User: The target is an FHA domain-containing protein from Planctomycetota.

Target sequence: MIRITLLENDREVPREFPADVVTVGRSSENALEIKESSISRLHCEIAFVGGKAMLINHAKTNGTLVNGKLVGEAMLKAGDEILIGRVKLRFDGASEGAVPPAVGKGGAGGSGTRKKALHRRRRD

Starting nanobody, numbered sequentially along the chain: QVQLVESGGGLVQAGGSLRLSCAASGFTSRGSLLYWYRQAPGKEREWVAAIFLLLGLKEYADSVKGRFTISRDNAKNTVYLQMNSLKPEDTAVYYCYVIQDGEYWGQGTQVTVSA

A model of the two together, with the target as the first chain:
Amino acid sequence: MIRITLLENDREVPREFPADVVTVGRSSENALEIKESSISRLHCEIAFVGGKAMLINHAKTNGTLVNGKLVGEAMLKAGDEILIGRVKLRFDGASEGAVPPAVGKGGAGGSGTRKKALHRRRRD
Amino acid sequence: QVQLVESGGGLVQAGGSLRLSCAASGFTSRGSLLYWYRQAPGKEREWVAAIFLLLGLKEYADSVKGRFTISRDNAKNTVYLQMNSLKPEDTAVYYCYVIQDGEYWGQGTQVTVSA
Repeated sequence: MIRITLLENDREVPREFPADVVTVGRSSENALEIKESSISRLHCEIAFVGGKAMLINHAKTNGTLVNGKLVGEAMLKAGDEILIGRVKLRFDGASEGAVPPAVGKGGAGGSGTRKKALHRRRRD
Repeated sequence: QVQLVESGGGLVQAGGSLRLSCAASGFTSRGSLLYWYRQAPGKEREWVAAIFLLLGLKEYADSVKGRFTISRDNAKNTVYLQMNSLKPEDTAVYYCYVIQDGEYWGQGTQVTVSA
């Protein structure tokens, strides 16, 4: 369970992701889709593994700031602020029991295969 | 086009060792987190280990801490999983996984540990 709050116009929109890994970006393929022109289609990745939360920047132009510092990779703590383009997020924490990333039958051909959708998977 | 190819699986007796390799190509990002997952018959996949490809920081699942070591060879763009003191419960298909411009899985390599 990865918990992220979108901070927008003095509103807080908390989101929860029962996943080890959350992708964030403008594309509908991301687990956290944010329709904002100042962020990349795939902007960053947030992972909770080994009891640690980690952020990887994937943006090529605007970058990712954690607590005001531009990062390529960073460890996250609860309360950390993440700035991607004009969008501010807060990392609220993570806990164990997340669902691993899905493996598609057609995507297992002996090489890496891009999945069509990066939306976070939810159990129904 | 990202490609991941696992190798090094096989049959080994309990207490033995194997080294898995994940050969990676087609990366477009400078940084990435490379993950090892495994899936035993009739079970869900579980996370095993991860390495920051740029910083070299490493994390392990509790069930493998002290027995497994993740490492990389930057010259060959290959990540390794050294598995020591293997137990029958380590029997699984092992996959490497990364995110670049999308999510990518390798095809997997079978590890079988006999009692």

Expert: Every structure and effect on binding described here is a computational prediction, not a measurement.

User: What happens if the binder changes phenylalanine 52 to tyrosine and glycine 102 to glutamine?

Expert: The pair is predicted to be very damaging. Phe52 in CDR2 rests against target Met54 and Glu73, while Gly102 in CDR3 grazes target Leu42. The mutant has no reliable pose, so either enlarged side chain could be responsible.

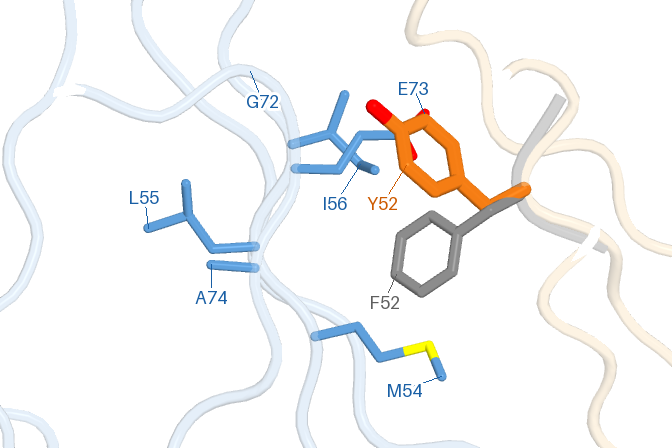
Phenylalanine 52 to tyrosine, overlaid on the earlier pose near target Met54 and Glu73, with the old side chain gray, the new one orange and target residues blue. Throughout, dashed lines are the polar contacts of just the one model drawn; the description keeps to bonds found in a majority of the models.

User: And tyrosine 104 to aspartate?

Expert: Predicted binding is reduced. Binder Tyr104 only brushes target Gly112, and aspartate makes no lasting contact, but the pose shifts. Binder Tyr37 loses its hydrogen bond to target Asp20, and binder Arg30 approaches the like-charged target Lys60. These indirect changes may explain the loss.

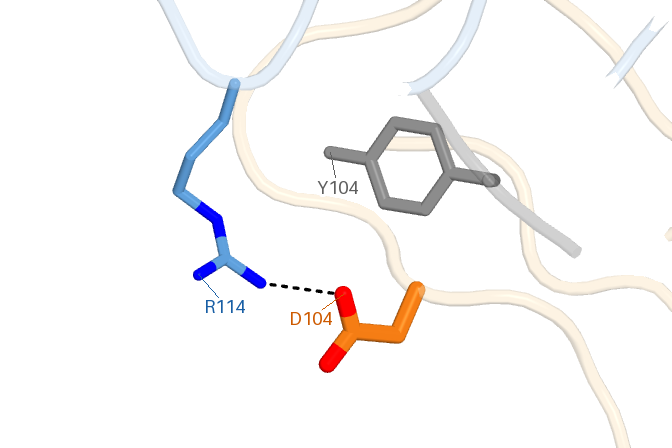
Tyrosine 104 to aspartate near target Arg114, with the old binder overlaid on the new pose.

User: Leucine 55 to tyrosine with isoleucine 99 to asparagine?

Expert: This is expected to be a much weaker binder. Leu55 lies against target Glu73 and hydrogen-bonds to it through its backbone, while Ile99 packs against target Thr23, Leu42 and Glu45. Polar asparagine may suit that packing poorly, but with no dependable pose the cause stays open.

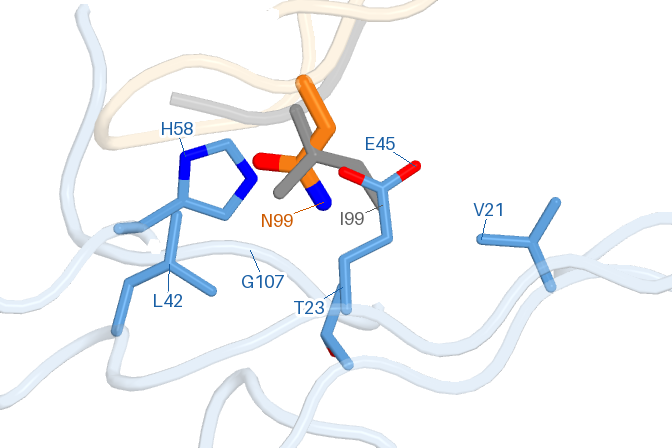
Isoleucine 99 to asparagine, with target Thr23, Leu42 and Glu45.

User: What about tyrosine 97 to phenylalanine?

Expert: It is predicted to be tolerated. Either ring sits against target Pro101, suggesting that the hydroxyl adds little. The starting design remains the current lead.

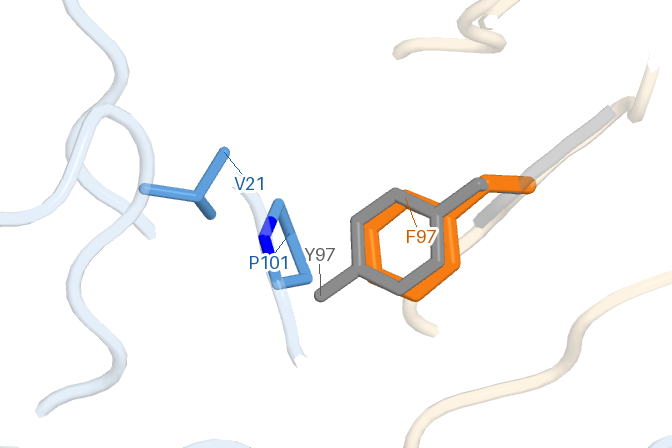
Tyrosine 97 to phenylalanine, with target Val21 and Pro101.

User: Tyrosine 35 to leucine plus leucine 55 to asparagine?

Expert: Predicted binding is sharply reduced. Tyr35 in CDR1 covers target Val21, Ala47 and Val49 and hydrogen-bonds to target Glu45, a bond leucine cannot make. Binder position 55, beside target Glu73, changes too, and no convincing pose emerges to separate the effects.

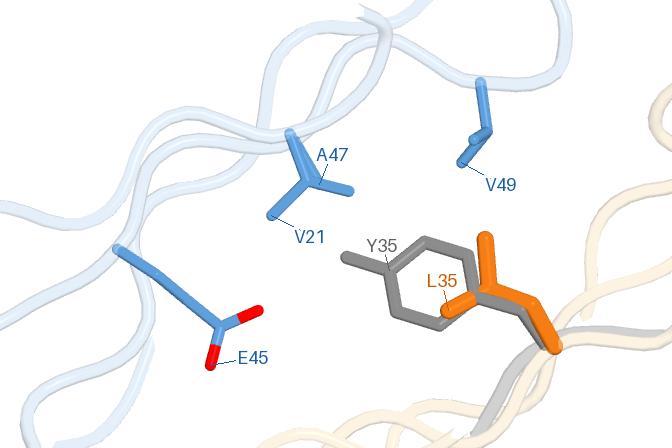
Tyrosine 35 to leucine, with target Val21, Glu45, Ala47 and Val49.

User: How about tyrosine 35 to isoleucine with glutamate 59 to valine?

Expert: Predicted binding is essentially unchanged. Ile35 loses the hydrogen bond and only skims target Val21 and Val49. Val59 gives up a salt bridge with target Lys52 but packs against it and target Val49 and Gly50. In the shifted pose, new nonpolar contacts may offset the lost polar ones. Neither mutation is kept.

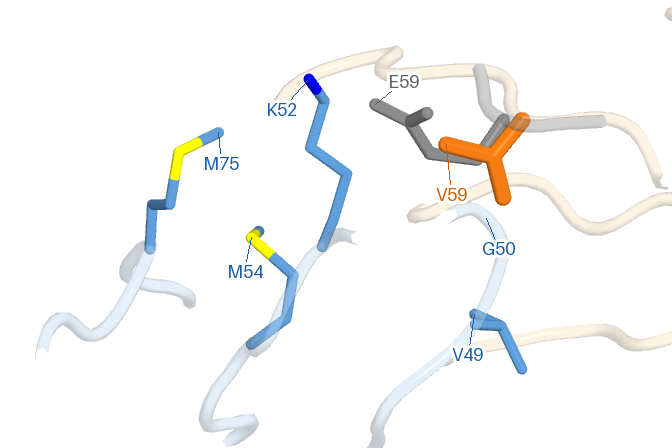
Glutamate 59 to valine, with target Val49, Gly50 and Lys52.

User: Tyrosine 35 to phenylalanine and tyrosine 104 to glutamine?

Expert: Together they are predicted to be severely damaging, and the pose is uncertain. Phe35 lacks the hydroxyl that bonds to target Glu45, but the tolerated isoleucine mutant lacks it too. That loss alone is an incomplete explanation, and binder Gln104 may contribute.

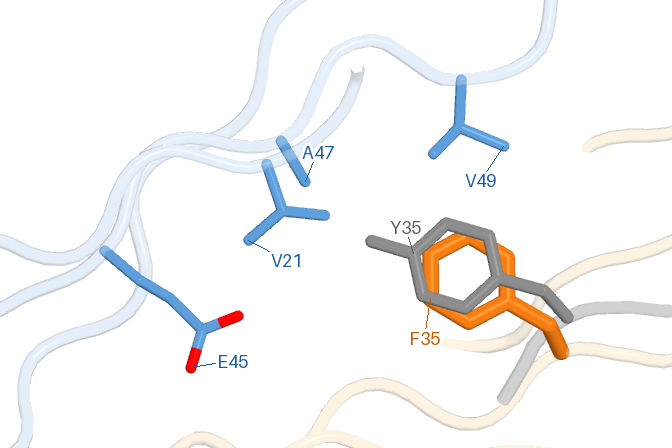
Tyrosine 35 to phenylalanine, with target Val21, Glu45, Ala47 and Val49.

User: Threonine 28 to serine with phenylalanine 52 to leucine?

Expert: A weaker binder is expected. Neither residue at 28 steadily touches the target. Leu52 keeps target Met54 but loses Glu73, and as the pose moves, binder Tyr97 leaves target Pro101 and binder Trp105 loses target Ala102 and Val103. The missing ring is the likelier cause, though it is not isolated.

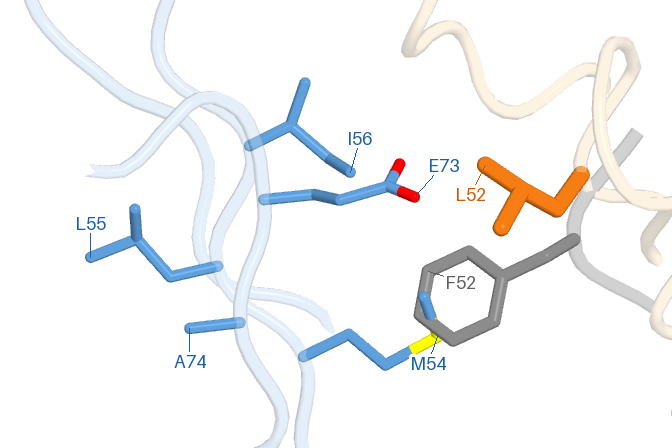
Phenylalanine 52 to leucine, with target Met54, Ile56 and Glu73.

User: Leucine 33 to glycine and leucine 55 to arginine?

Expert: Predicted binding is greatly improved. Gly33 gives up most of leucine's contact with target Ile56. Arg55 lies against target Glu73, without the earlier backbone hydrogen bond. Binder Phe52, Leu54 and Glu103 gain contacts with target Val49, Gly72 and Thr23, respectively. Less bulk at 33 may allow closer seating, and a positive charge plausibly suits Glu73, but their shares are unknown. This mutant becomes the current lead.

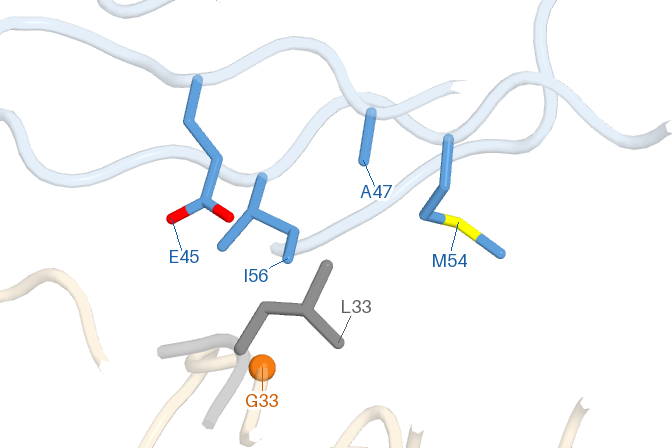
Leucine 33 to glycine, with target Glu45, Ala47, Met54 and Ile56.

User: On that background, tyrosine 35 to leucine with tyrosine 97 to arginine?

Expert: The combination is predicted to be highly damaging. It removes two binder rings that share target Val21, with Tyr35 also reaching target Ala47 and Glu45, and Tyr97 target Pro101. Losing this aromatic cover may be the problem, though no trustworthy pose shows it.

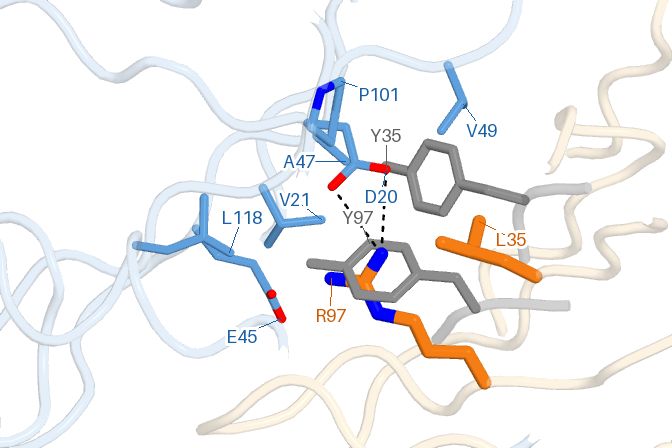
Tyrosine 35 to leucine and tyrosine 97 to arginine, with target Val21, Glu45 and Pro101.

User: Tyrosine 104 to serine?

Expert: This is predicted to be tolerated. Serine drops the tyrosine's contact with target Ala108, and the pose shifts, shedding some packing elsewhere. The ring appears dispensable, so aspartate's earlier penalty may reflect its charge. The current lead keeps tyrosine.

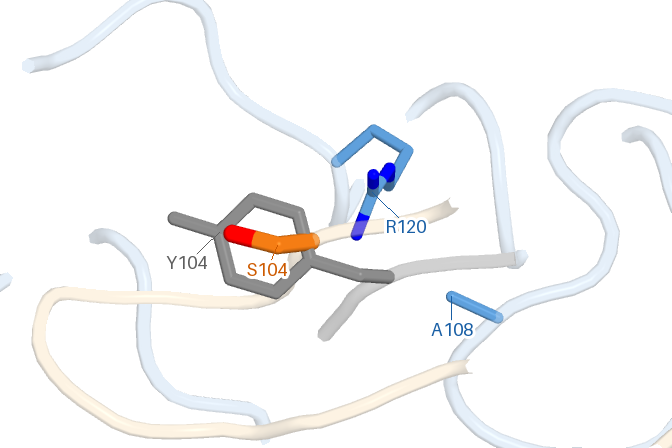
Tyrosine 104 to serine, with target Ala108 and Arg120.

User: Serine 32 to threonine plus leucine 34 to proline?

Expert: Expect a far weaker binder, by the prediction. Ser32 just brushes target Ile56 and His58, and Leu34 has no stable target contact. No reliable pose results. Proline restricts the backbone and removes a hydrogen-bond donor, so it might distort the binder next to Tyr35.

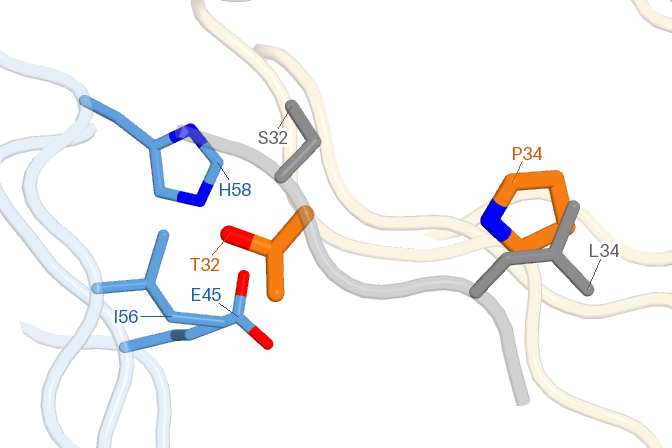
Serine 32 to threonine and leucine 34 to proline, overlaid on the earlier pose near target Glu45, Ile56 and His58.

User: Isoleucine 99 to valine?

Expert: It is predicted to be advantageous. Valine, one carbon smaller, touches the same target Thr23, Leu42, Glu45 and His58 in a shifted pose. The contacts do not explain the gain, though a smaller branched residue may fit more comfortably. Val99 joins the current lead.

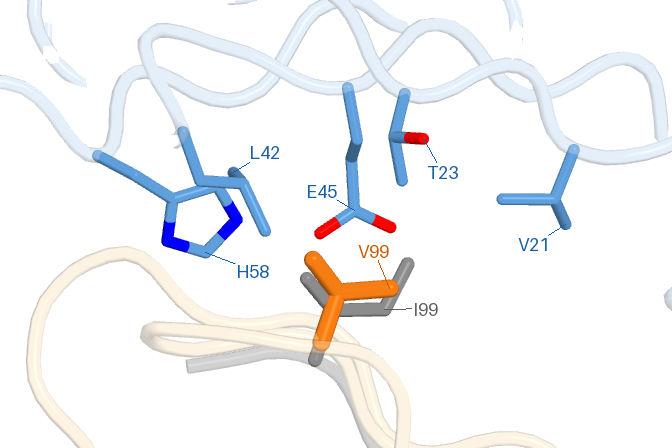
Isoleucine 99 to valine, with target Thr23, Leu42, Glu45 and His58.

User: Glutamate 59 to tyrosine with valine 99 to isoleucine?

Expert: Predicted binding is reduced. Tyr59 still lies against target Lys52 but cannot form the salt bridge. Ile99 keeps the same neighbours while undoing a favorable mutation, which could account for the drop without any cost from tyrosine.

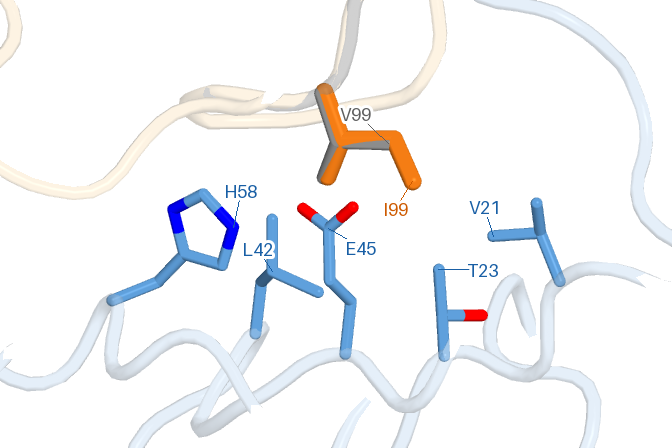
Valine 99 to isoleucine, with target Thr23, Leu42, Glu45 and His58.

User: Serine 32 to asparagine and phenylalanine 52 to leucine?

Expert: This mutant is expected to be a much weaker binder. Asn32 grazes only target His58. Phe52 spans target Val49, Met54 and Ile56, whereas leucine misses Val49, and binder Arg45 also loses target Val103. A second setback with Leu52 suggests this hydrophobic patch prefers the ring, although Asn32 may contribute.

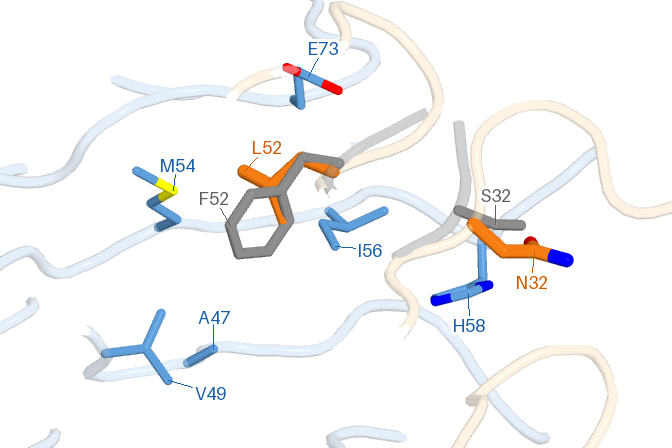
Phenylalanine 52 to leucine and serine 32 to asparagine, with target Val49, Met54, Ile56 and His58.

User: Glycine 33 to alanine with glutamate 103 to glutamine?

Expert: A stronger binder is expected. Ala33, like glycine, lightly touches target Glu45 and Ile56, and Gln103 stays against target Thr23, so the contacts offer no explanation. Alanine may steady the backbone, or removing a negative charge may suit the nearby acidic residues. Both mutations enter the current lead.

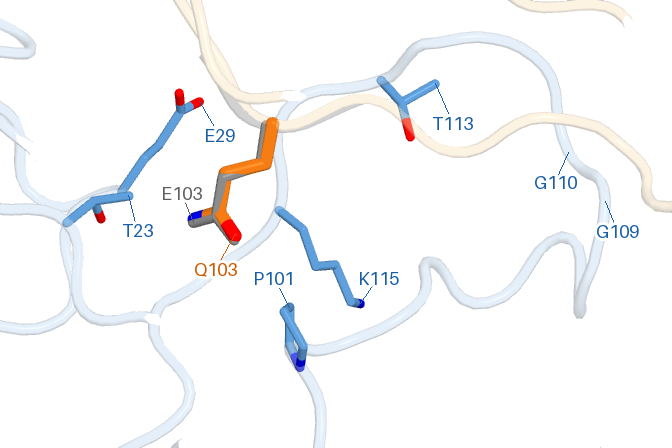
Glutamate 103 to glutamine, with target Thr23, Glu29 and Lys115.

User: Phenylalanine 52 to serine plus tyrosine 97 to arginine?

Expert: Predicted binding is greatly reduced. Ser52 trades packing on target Val49, Met54 and Ile56 for a hydrogen bond to target Glu73. Arg97 forms a salt bridge with target Asp20 but leaves target Pro101. The pose shifts, and binder Tyr37 and Arg45 lose target Pro100. The new polar bonds apparently cannot replace the lost packing.

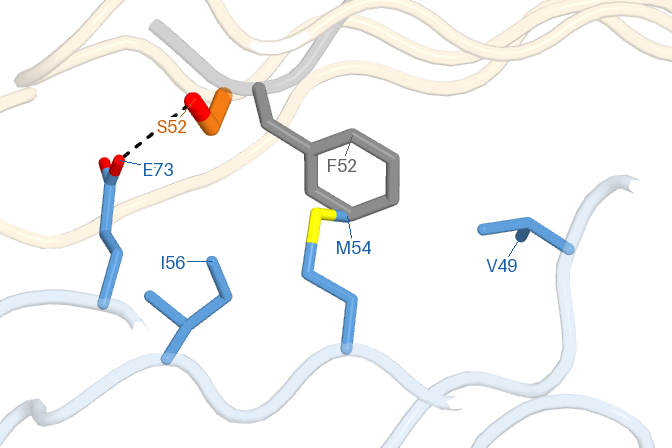
Phenylalanine 52 to serine, with target Val49, Met54, Ile56 and Glu73.

User: Serine 32 to threonine with glutamine 100 to tyrosine?

Expert: The pair is predicted to be tolerated, and neither is kept. Although the pose moves, contacts remain glancing: Thr32 with target Glu45, Ile56 and His58, and Tyr100 with target Leu42 and His58. Tolerance of Thr32 here points toward Pro34 as the earlier problem.

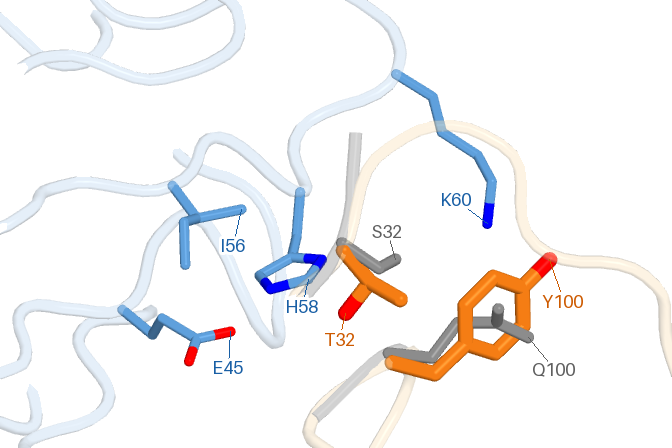
Serine 32 to threonine and glutamine 100 to tyrosine, with target Glu45, Ile56 and His58.

User: Which design comes out best, and what does this target want?

Expert: The best carries leucine 33 to alanine, leucine 55 to arginine, isoleucine 99 to valine and glutamate 103 to glutamine. It has a confidently modelled interface and is expected to be a much stronger binder than the start.

Its sequence: QVQLVESGGGLVQAGGSLRLSCAASGFTSRGSALYWYRQAPGKEREWVAAIFLLRGLKEYADSVKGRFTISRDNAKNTVYLQMNSLKPEDTAVYYCYVVQDGQYWGQGTQVTVSA

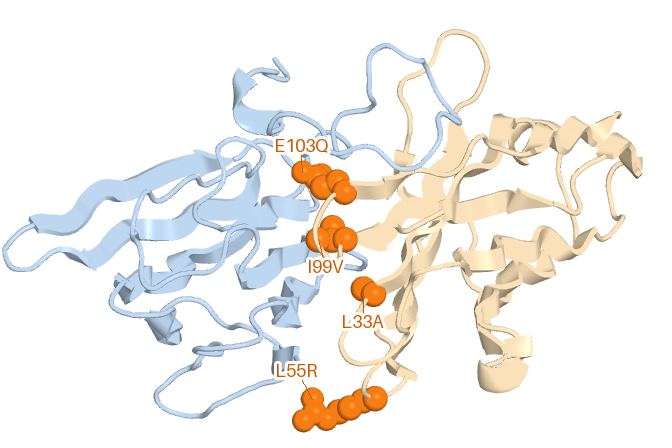
The final complex, with the target pale blue, the binder pale orange and side chains that differ from the start as orange spheres.

The predictions favor aromatic cover of the target's nonpolar surface: binder Phe52 on target Val49, Met54 and Ile56, tyrosine or phenylalanine at binder 97 on target Pro101, and binder Tyr35 on target Val21 and Ala47, bonding to Glu45. Isoleucine at 35 is tolerated alongside Val59. Framework residues, never varied here, also carry the interface: binder Tyr37, Arg45 and Trp105 hold the target's Pro100 to Val103 loop, and binder Trp47 covers target Val49 and Gly50.

Around these, the favored design has a small residue at 33, valine at 99 and neutral glutamine at 103. Binder Arg55 forms a salt bridge with target Glu73, and binder Glu59 another with target Lys52. Of its four mutations, only valine is supported in isolation.

The predictions argue against aspartate at binder 104 and, less certainly because they come in pairs, against replacing Phe52, leucine or phenylalanine at 35, arginine at 97 and proline at 34. Above all, they favor keeping the aromatic packing over trading it for polar bonds.